# Minibinder design against a sigma-70 region 4 protein

A tryptophan on a target helix marks this binding site, surrounded by leucines, alanines and charged side chains. The target is the RNA polymerase sigma factor 70 region 4 type 2 domain-containing protein from Acidimicrobiia, and the binder has 64 residues. All structures and binding effects here are computed, not measured.

Target sequence: MQPQPKQFLVFEEFLAENEAGLRYSLIALFGPEDGRDATAQALLYGWEHWDRLGEMDNPAGYLYRVGQTWGRRNRRSSTSLQPVPVHHDPWVEPALPDALESLPEKQRVAVMLRHGADWSYERIAVFMGSSPAGVRKNVERALTRLRSVMEVNIES

Starting binder: MSVEQAFEFEKFIKKRLGSVSKSQKEFYLEILEKLFKQVKKKMSPEERIYFEKLKKNVYKSLKQ

Computed backbone of the complex, before any changes:
């Protein structure tokens, strides 16, 4: 019988599986700087309460909502003009922030998780508390809007 | 968050530093700074000195 290092081992597994998706979703909502801050606060909350949260069906989705709430309440009044946060994924490049801001929040998060984090529709649905069909629709709507913003030609 | 949970989190972070990228190390350090600000007033002076020493060891890892 192993010792009870539950907080270390189980939280480590949670981070390995979910940190990138949590971070990308909060960056999609709040931008790179505020999104990282919201992610940090969500992870600290997760660590503090992991003996409860680790028993939940969807701790990643719960921490996403913790981060959403924190980010909405702690949003900076003026946008920091930091050029680029440290990132290793092409999907978080700053070239998309204006186009992403034009999307409704659910569409923005869904497309970022699908194409930034490469999560399946089913995984995104669990995370967001939605259905896979709803996620697919949000991703499709997001891509249509992004194409529309970037294209001026109408072709048939 | 209790002081005990904060020290356990620092131990947890230190354990991960060998398996994560430099940018992840920097993010974890940001988390530790936020944690320290949250719990600093609950710490004894000796605990504050010790926690600051542990944070400095994480910073040292970033420069290597």
């Amino acid at each position: 019988m192993q010792p009870q290092p539950k907080q270390f081992l189980v939280f480590e597994e949670f981070l390995a599986e979910n940190e990138a998706g949590l971070r990308y979703s909060l960056i999609a909502l709040f931008g790179p700087e505020d999104g990282r801050d919201a992610t940090a606060q969500a992870l600290l909350y997760g660590w503090e309460h992991w003996d409860r949260l680790g028993e939940m069906d969807n701790p990643a989705g719960y921490l996403y909502r913790v981060g959403q709430t924190w980010g909405r309440r702690n949003r900076r009044s003026s946008t920091s003009l930091q050029p680029v946060p440290v990132h290793h994924d092409p999907w978080v490049e700053p070239a998309l922030p204006d186009a992403l801001e034009s999307l409704p929040e659910k569409q923005r998060v869904a497309v970022m998780l699908r194409h930034g984090a490469d999560w399946s529709y089913e995984r995104i649905a669990v995370f967001m508390g939605s259905s896979p069909a709803g996620v697919r629709k949000n991703v499709e709507r997001a891509l249509t809007r992004l194409r529309s913003v970037m294209e001026v030609n109408i072709e048939s | 968050m209790s002081v005990e949970q904060a020290f356990e989190f620092e131990k947890f972070i230190k354990k991960r530093l060998g398996s994560v990228s430099k940018s992840q190390k920097e993010f974890y350090l940001e988390i530790l700074e936020k944690l320290f600000k949250q719990v600093k007033k609950k710490m004894s002076p000796e605990e504050r000195i010790y926690f600051e020493k542990l944070k400095k060891n994480v910073y040292k890892s970033l420069k290597q």

At the start, binder helix 1 sets Phe9 and Phe12 against target Trp47. Helix 2 lays Phe27, Ile31 and Leu35 along the patch formed by target Ala40, Leu43 and Leu44. Each round mutates the parent sequence, meaning the best binder so far, and is compared with it.

## Round 1

The mutations are Phe9His and Ser21Gly, and the predicted hold on the target is far looser. Binder Phe9 rests against target Leu44 and Trp47, while Ser21, in a loop, has no lasting contact. The variant cannot be placed reliably. A polar histidine may suit this greasy spot poorly, or glycine may make the loop too flexible.

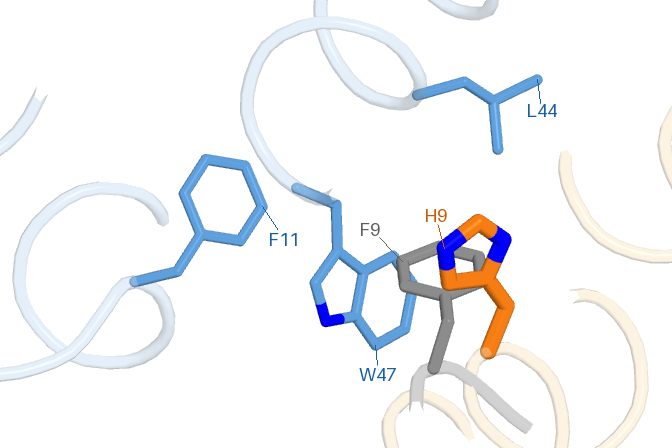
Phe9His beside target Phe11, Leu44 and Trp47, with the old side chain gray, the new one orange and target residues blue. Each close-up shows one of several predicted models, with close polar atoms joined by dashes; only those that persist from model to model count as bonds in the text.

## Round 2

Once Phe12Ile and Ile31Phe are made, the binder is expected to grip far more loosely than the parent. Binder Phe12 touches target Phe8, Phe11, Glu12, Leu15 and Trp47, and Ile31 meets target Ala40 and Leu44. No dependable binding arrangement emerges. Lost bulk at 12 or crowding at 31 could be responsible.

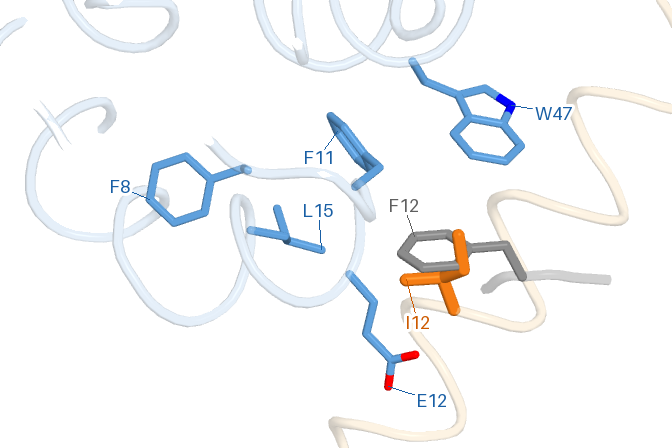
Phe12Ile near target Phe8, Phe11, Glu12, Leu15 and Trp47.

## Round 3

The binder with Ser23Glu, Gln24Ser and Glu30Tyr is a weaker predicted hit than the parent. Binder position 23, previously unengaged, forms a salt bridge with target Arg23. Ser24 hydrogen-bonds to target Glu19, which glutamine only grazed. Position 30 trades its salt bridge with target Arg36 for a ring lying against target Arg36, Asp37 and Ala40, with a hydrogen bond to Asp37. Binder Lys34 stops leaning on the latter two. These mixed changes do not clearly explain the decline.

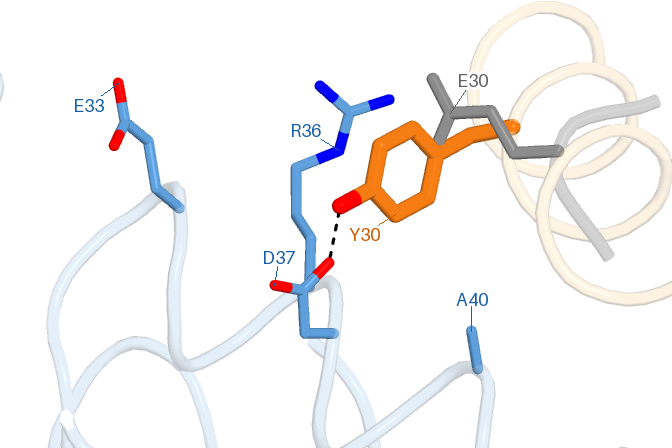
Glu30Tyr near target Arg36, Asp37 and Ala40.

## Round 4

The Gln5Tyr, Ser23Asn and Phe27Met variant is predicted to bind far less tightly than the parent, and its position on the target is uncertain. Binder Gln5 hydrogen-bonds to target Trp47 and Glu48, Ser23 is unengaged, and Phe27 spans target Glu19, Arg36, Thr39, Ala40 and Leu43. Flexible methionine may fill that space less well, though tyrosine at 5 is also a suspect.

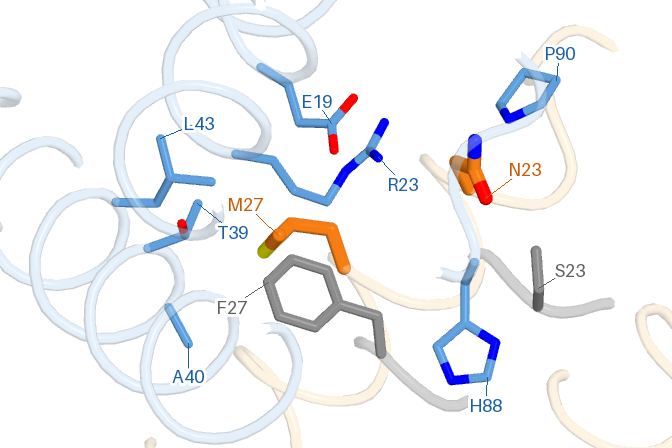
Phe27Met and Ser23Asn near target Glu19, Arg23, Thr39, Ala40 and Leu43.

## Round 5

With Phe12Ile, Ser23Glu and Glu30Tyr, the modelled binder holds the target more firmly, and it becomes the parent sequence. Binder Ile12 keeps only target Glu12 and Trp47, but its neighbors gain contacts: Glu8 with target Trp47, Phe9 with target Phe11, and Lys15 with target Glu12. The smaller side chain may let helix 1 settle closer. Tyr30 behaves as in round 3, and Glu23 has no persistent partner.

This variant differs from round 3 in both carrying Ile12 and keeping Gln24, so neither gets sole credit. It does cast suspicion on Ile31Phe in round 2.

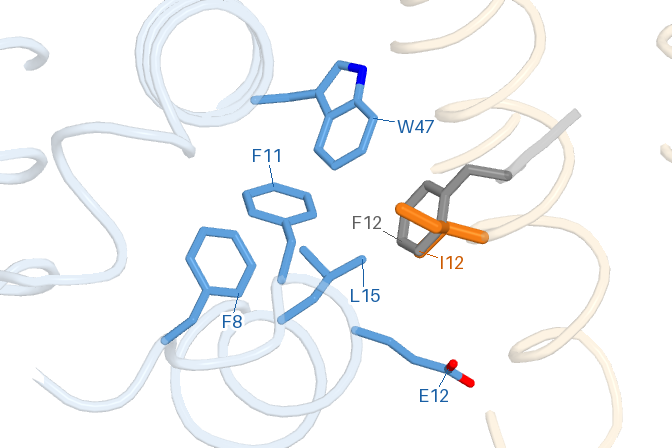
Phe12Ile among target Phe8, Phe11, Glu12, Leu15 and Trp47.

## Round 6

The mutations are Phe9Leu and Ile31Leu, and the predicted hold is tighter, so both pass into the parent sequence. Binder position 9 keeps target Phe11 and Trp47 but releases target Leu44. Leu31 adds target Leu43 to the Ala40 and Leu44 that isoleucine touched, while binder Arg16 leaves target Leu15. Leucine branches farther from the backbone than isoleucine and favors helices, which may improve the fit at 31. The two contributions cannot be separated.

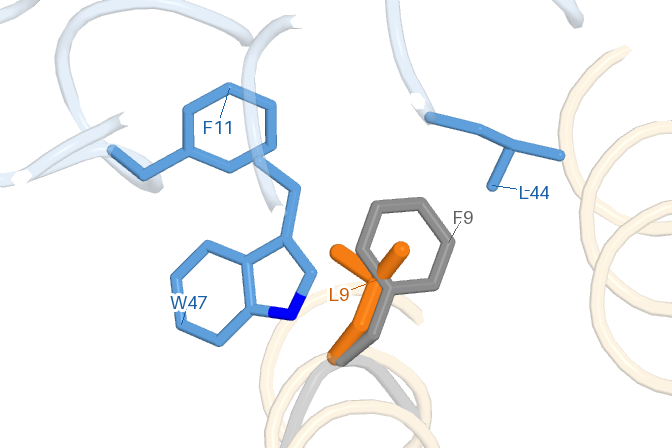
Phe9Leu beside target Phe11, Leu44 and Trp47.

## Round 7

Once Gln5Asp and Glu23Gln are made, the expected grip about matches that of the parent, which stays. Binder Asp5 retains the backbone hydrogen bond to target Trp47 but loses the bond to the backbone of target Glu48. In the current parent, binder Glu23 forms a salt bridge with target Arg23 and a hydrogen bond with target Tyr24, and glutamine keeps neither. These polar links appear dispensable, perhaps because water competes for them.

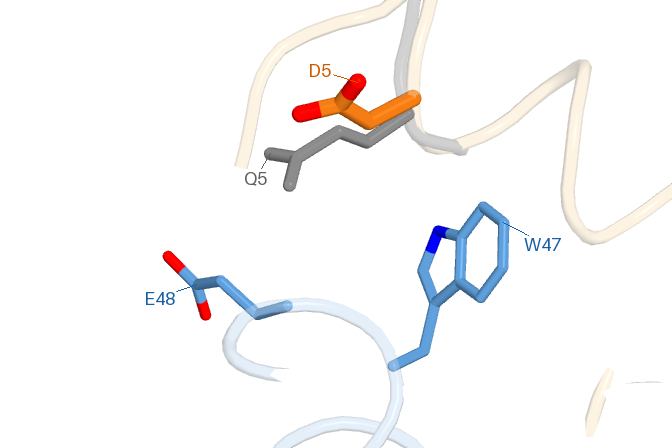
Gln5Asp beside target Trp47 and Glu48.

## Round 8

The binder with Gln24His and Leu31Asp is a far weaker predicted hit and finds no trustworthy placement. The mutations replace a hydrogen-bond partner of target Glu19 and the leucine covering target Ala40, Leu43 and Leu44. Burying a charge against that nonpolar patch is the likelier problem, although the histidine may contribute.

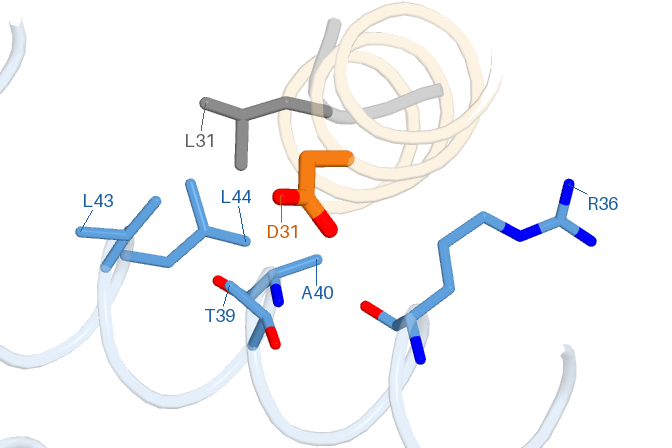
Leu31Asp, laid onto the earlier design's pose, near target Ala40, Leu43 and Leu44.

## Round 9

The Leu9Ile, Ile12Leu and Leu31Gln variant is predicted to bind far less tightly, with no well-defined complex. Binder positions 9 and 12, both against target Trp47 in the parent, stay hydrophobic but change shape. Position 31 turns polar opposite target Leu43 and Leu44. As in round 8, this suggests that the patch prefers a nonpolar partner, but the helix 1 swaps could matter too.

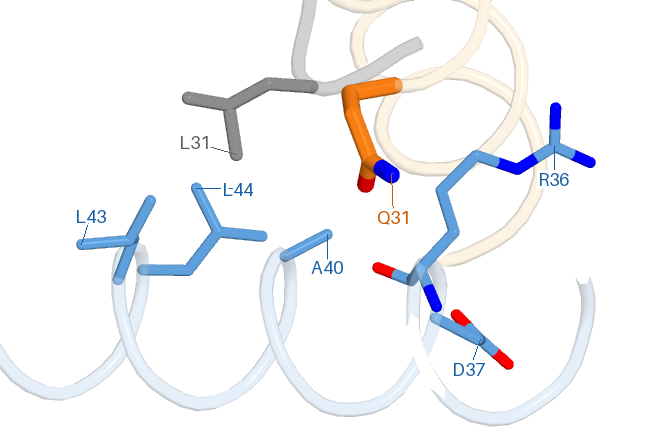
Leu31Gln, laid onto the earlier design's pose, near target Ala40, Leu43 and Leu44.

## Round 10

With Gln5Phe, Glu8Met and Lys15Asn, the modelled binder holds far less firmly. Binder Phe5 exchanges hydrogen bonds for contact with target Phe11, Leu44 and Trp47, and Met8 extends from target Trp47 to target Phe11 and Glu12. Asn15 loses lysine's salt bridge with target Glu12. Binder Leu9 also leaves target Phe11, and Met1 gives up target Leu44 and its backbone bond to target Glu48, bonding to Trp47 instead. The added hydrophobic groups may displace existing contacts more than reinforce them.

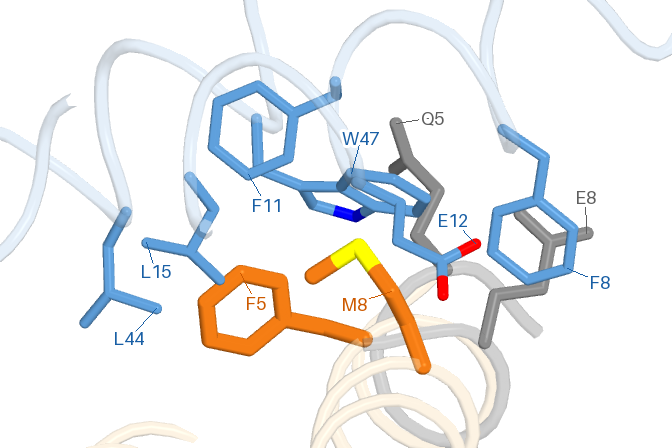
Glu8Met and Gln5Phe, with the old binder laid onto the new pose, near target Phe11, Glu12, Leu44 and Trp47.

## Round 11

The mutations are Ile12Val, Phe27Met and Leu35Phe, and the predicted hold is far looser. The shorter Val12 no longer reaches target Trp47, and Met27 loses target Leu43 while keeping the ring's other partners. Phe35 adds target Trp47 to its contact with target Leu44. Binder Gln5 and Gln24 also lose hydrogen bonds to target Glu48 and Glu19, respectively. Underfilling at 12 and 27 is a plausible cause, as is extra bulk at 35.

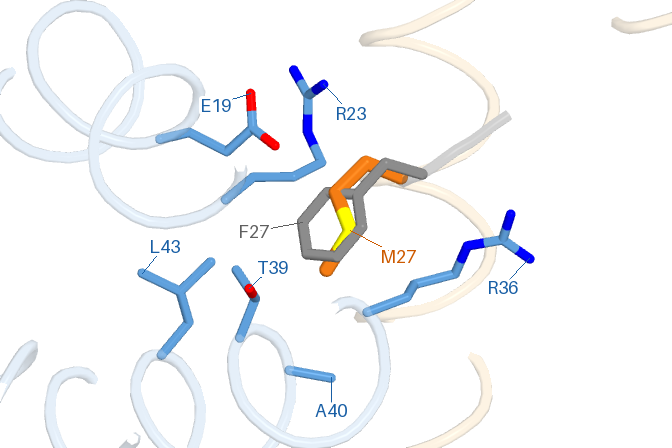
Phe27Met among target Glu19, Arg23, Arg36, Thr39, Ala40 and Leu43.

## Round 12

Once Arg16Glu and Tyr30Asp are made, the expected grip is far looser, and the binder's location becomes unclear. In the parent, binder Arg16 touches target Ala16, and Tyr30 covers target Arg36, Asp37 and Ala40. The new acids may be repelled, Glu16 by target Glu12 and Glu19, and Asp30 by target Asp37. The starting binder tolerates glutamate at 30, so charge alone there is an incomplete explanation.

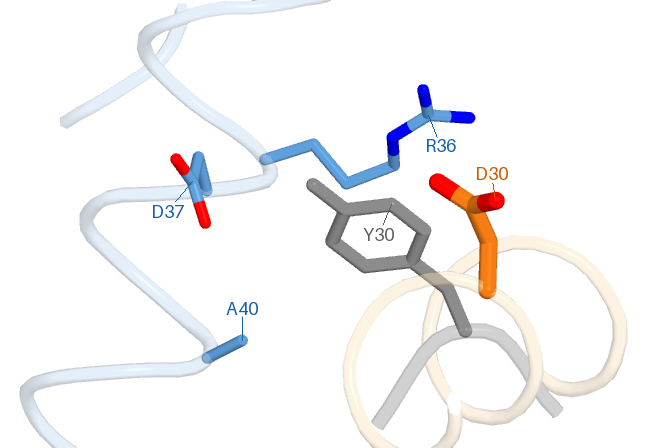
Tyr30Asp, laid onto the earlier design's pose, near target Arg36, Asp37 and Ala40.

## Round 13

The binder with Glu8Arg and Leu35His is a far weaker predicted hit. Both positions keep their partners, target Trp47 and Leu44 respectively. However, binder Met1 loses target Leu44, and both Met1 and Gln5 lose hydrogen bonds to target Glu48. Histidine may be too polar beside Leu44, or arginine may unsettle the binder's N-terminus. The direct contacts do not decide it.

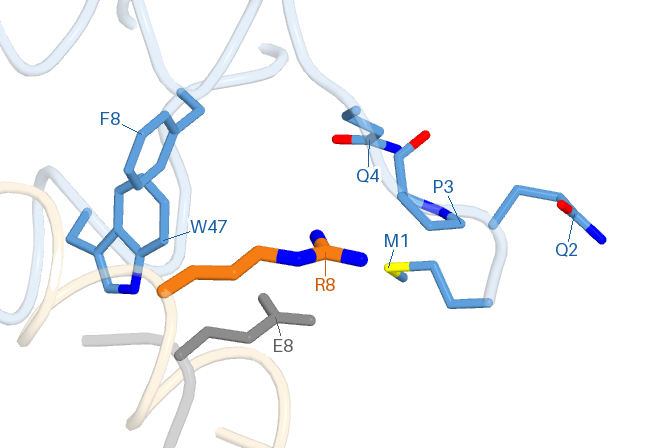
Glu8Arg near target Pro3, Gln4, Phe8 and Trp47.

## Round 14

The Leu9Val, Ile12Leu and Gln24Trp variant is predicted to bind far less tightly and cannot be positioned with confidence. As in round 9, binder position 9 takes a β-branched residue and position 12 loses one, so shape may matter around target Trp47. A bulky tryptophan replacing the hydrogen-bond partner of target Glu19 could equally be at fault.

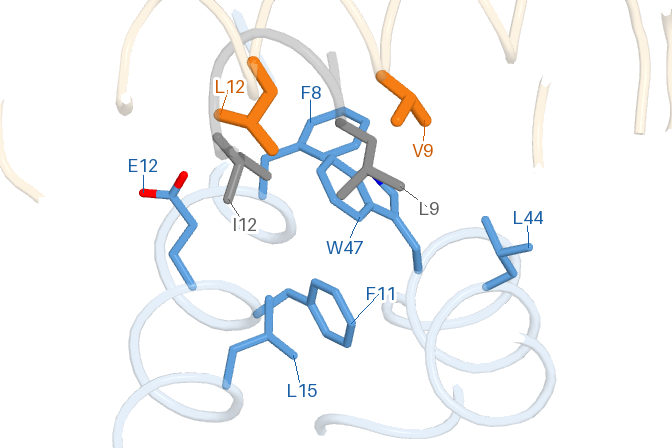
Ile12Leu and Leu9Val near target Phe11, Glu12, Leu44 and Trp47.

## Round 15

With Gln5Lys and Tyr30Glu, the modelled binder holds about as firmly, and the parent stays. Binder Lys5 keeps the backbone bond to target Trp47 and lies along target Trp47 and Glu48, without glutamine's bond to the latter. Glu30 gives up the ring's contacts but restores the salt bridge with target Arg36, and binder Lys34 leans on target Asp37 again. Glutamate's extra reach may suit this spot better than the aspartate of round 12.

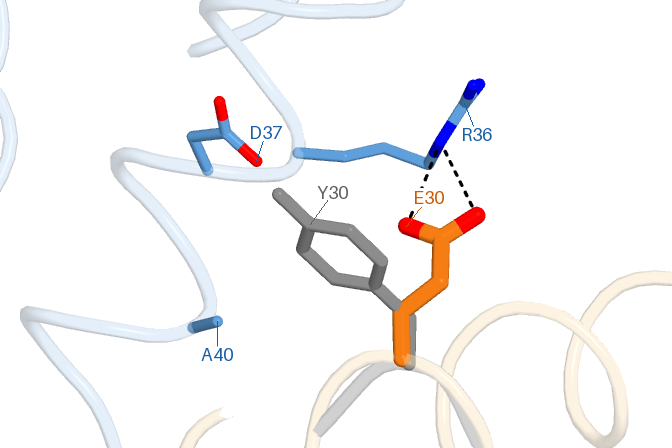
Tyr30Glu beside target Arg36, Asp37 and Ala40.

## Round 16

The mutations are Lys22Gln, Gln24Ser and Lys34Gln, and the predicted hold is neither tighter nor looser, so none is kept. Binder position 22 has no regular partner either way. Ser24 preserves the hydrogen bond to target Glu19 and adds another to target Arg23. Gln34 still touches target Ala40 but loses the salt bridge with target Asp37. That bridge may be worth little, or the changes may offset each other.

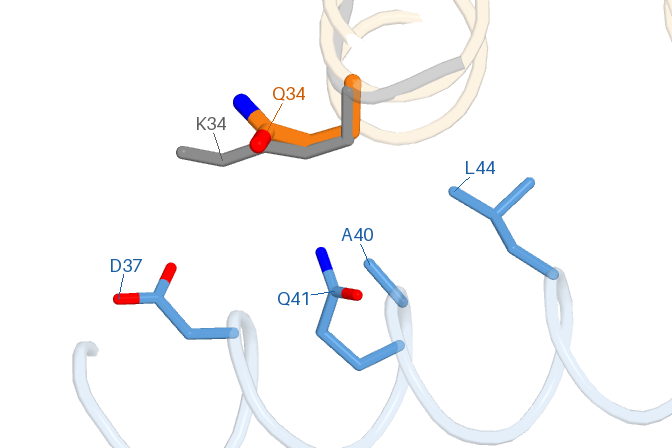
Lys34Gln near target Asp37, Ala40, Gln41 and Leu44.

## What the target wants

The best design comes from round 6 and carries Phe9Leu, Phe12Ile, Ser23Glu, Glu30Tyr and Ile31Leu. It is predicted to bind far better than the start, with a confidently modelled interface.

Final binder: MSVEQAFELEKIIKKRLGSVSKEQKEFYLYLLEKLFKQVKKKMSPEERIYFEKLKKNVYKSLKQ

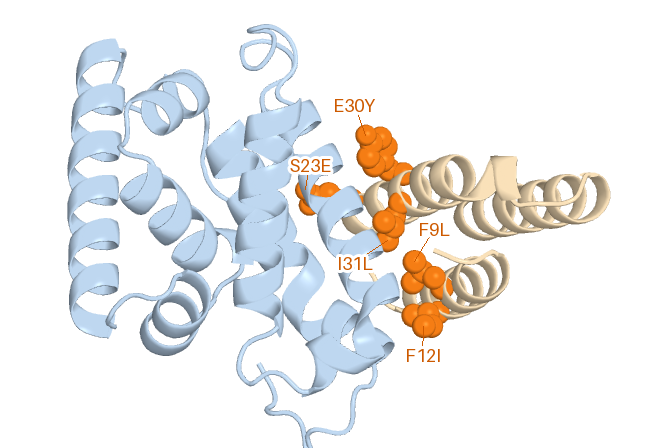
The final complex, with the target pale blue, the binder pale orange and side chains that differ from the start as orange spheres.

The predictions favor a closely fitted hydrophobic center. On binder helix 1, Leu9 and Ile12 supply medium-sized aliphatic groups against target Trp47. On helix 2, the Phe27 ring and Leu31 cover target Ala40 and Leu43, while Leu31 and Leu35 meet target Leu44.

The polar rim looks more forgiving. Binder position 5 accepts glutamine, aspartate or lysine, each keeping the backbone bond to target Trp47. Position 30 accepts tyrosine or glutamate, and the salt bridges from 23 and 34 appear optional.

The predictions argue against polar residues at binder positions 9, 31 and 35, rings at 5 and 31, methionine at 27, and further reshaping of Leu9 and Ile12. They also advise caution with new acids near the target's acidic residues, and with disturbing Glu8 or Lys15. Every round combines mutations, so these single-position preferences remain inferences.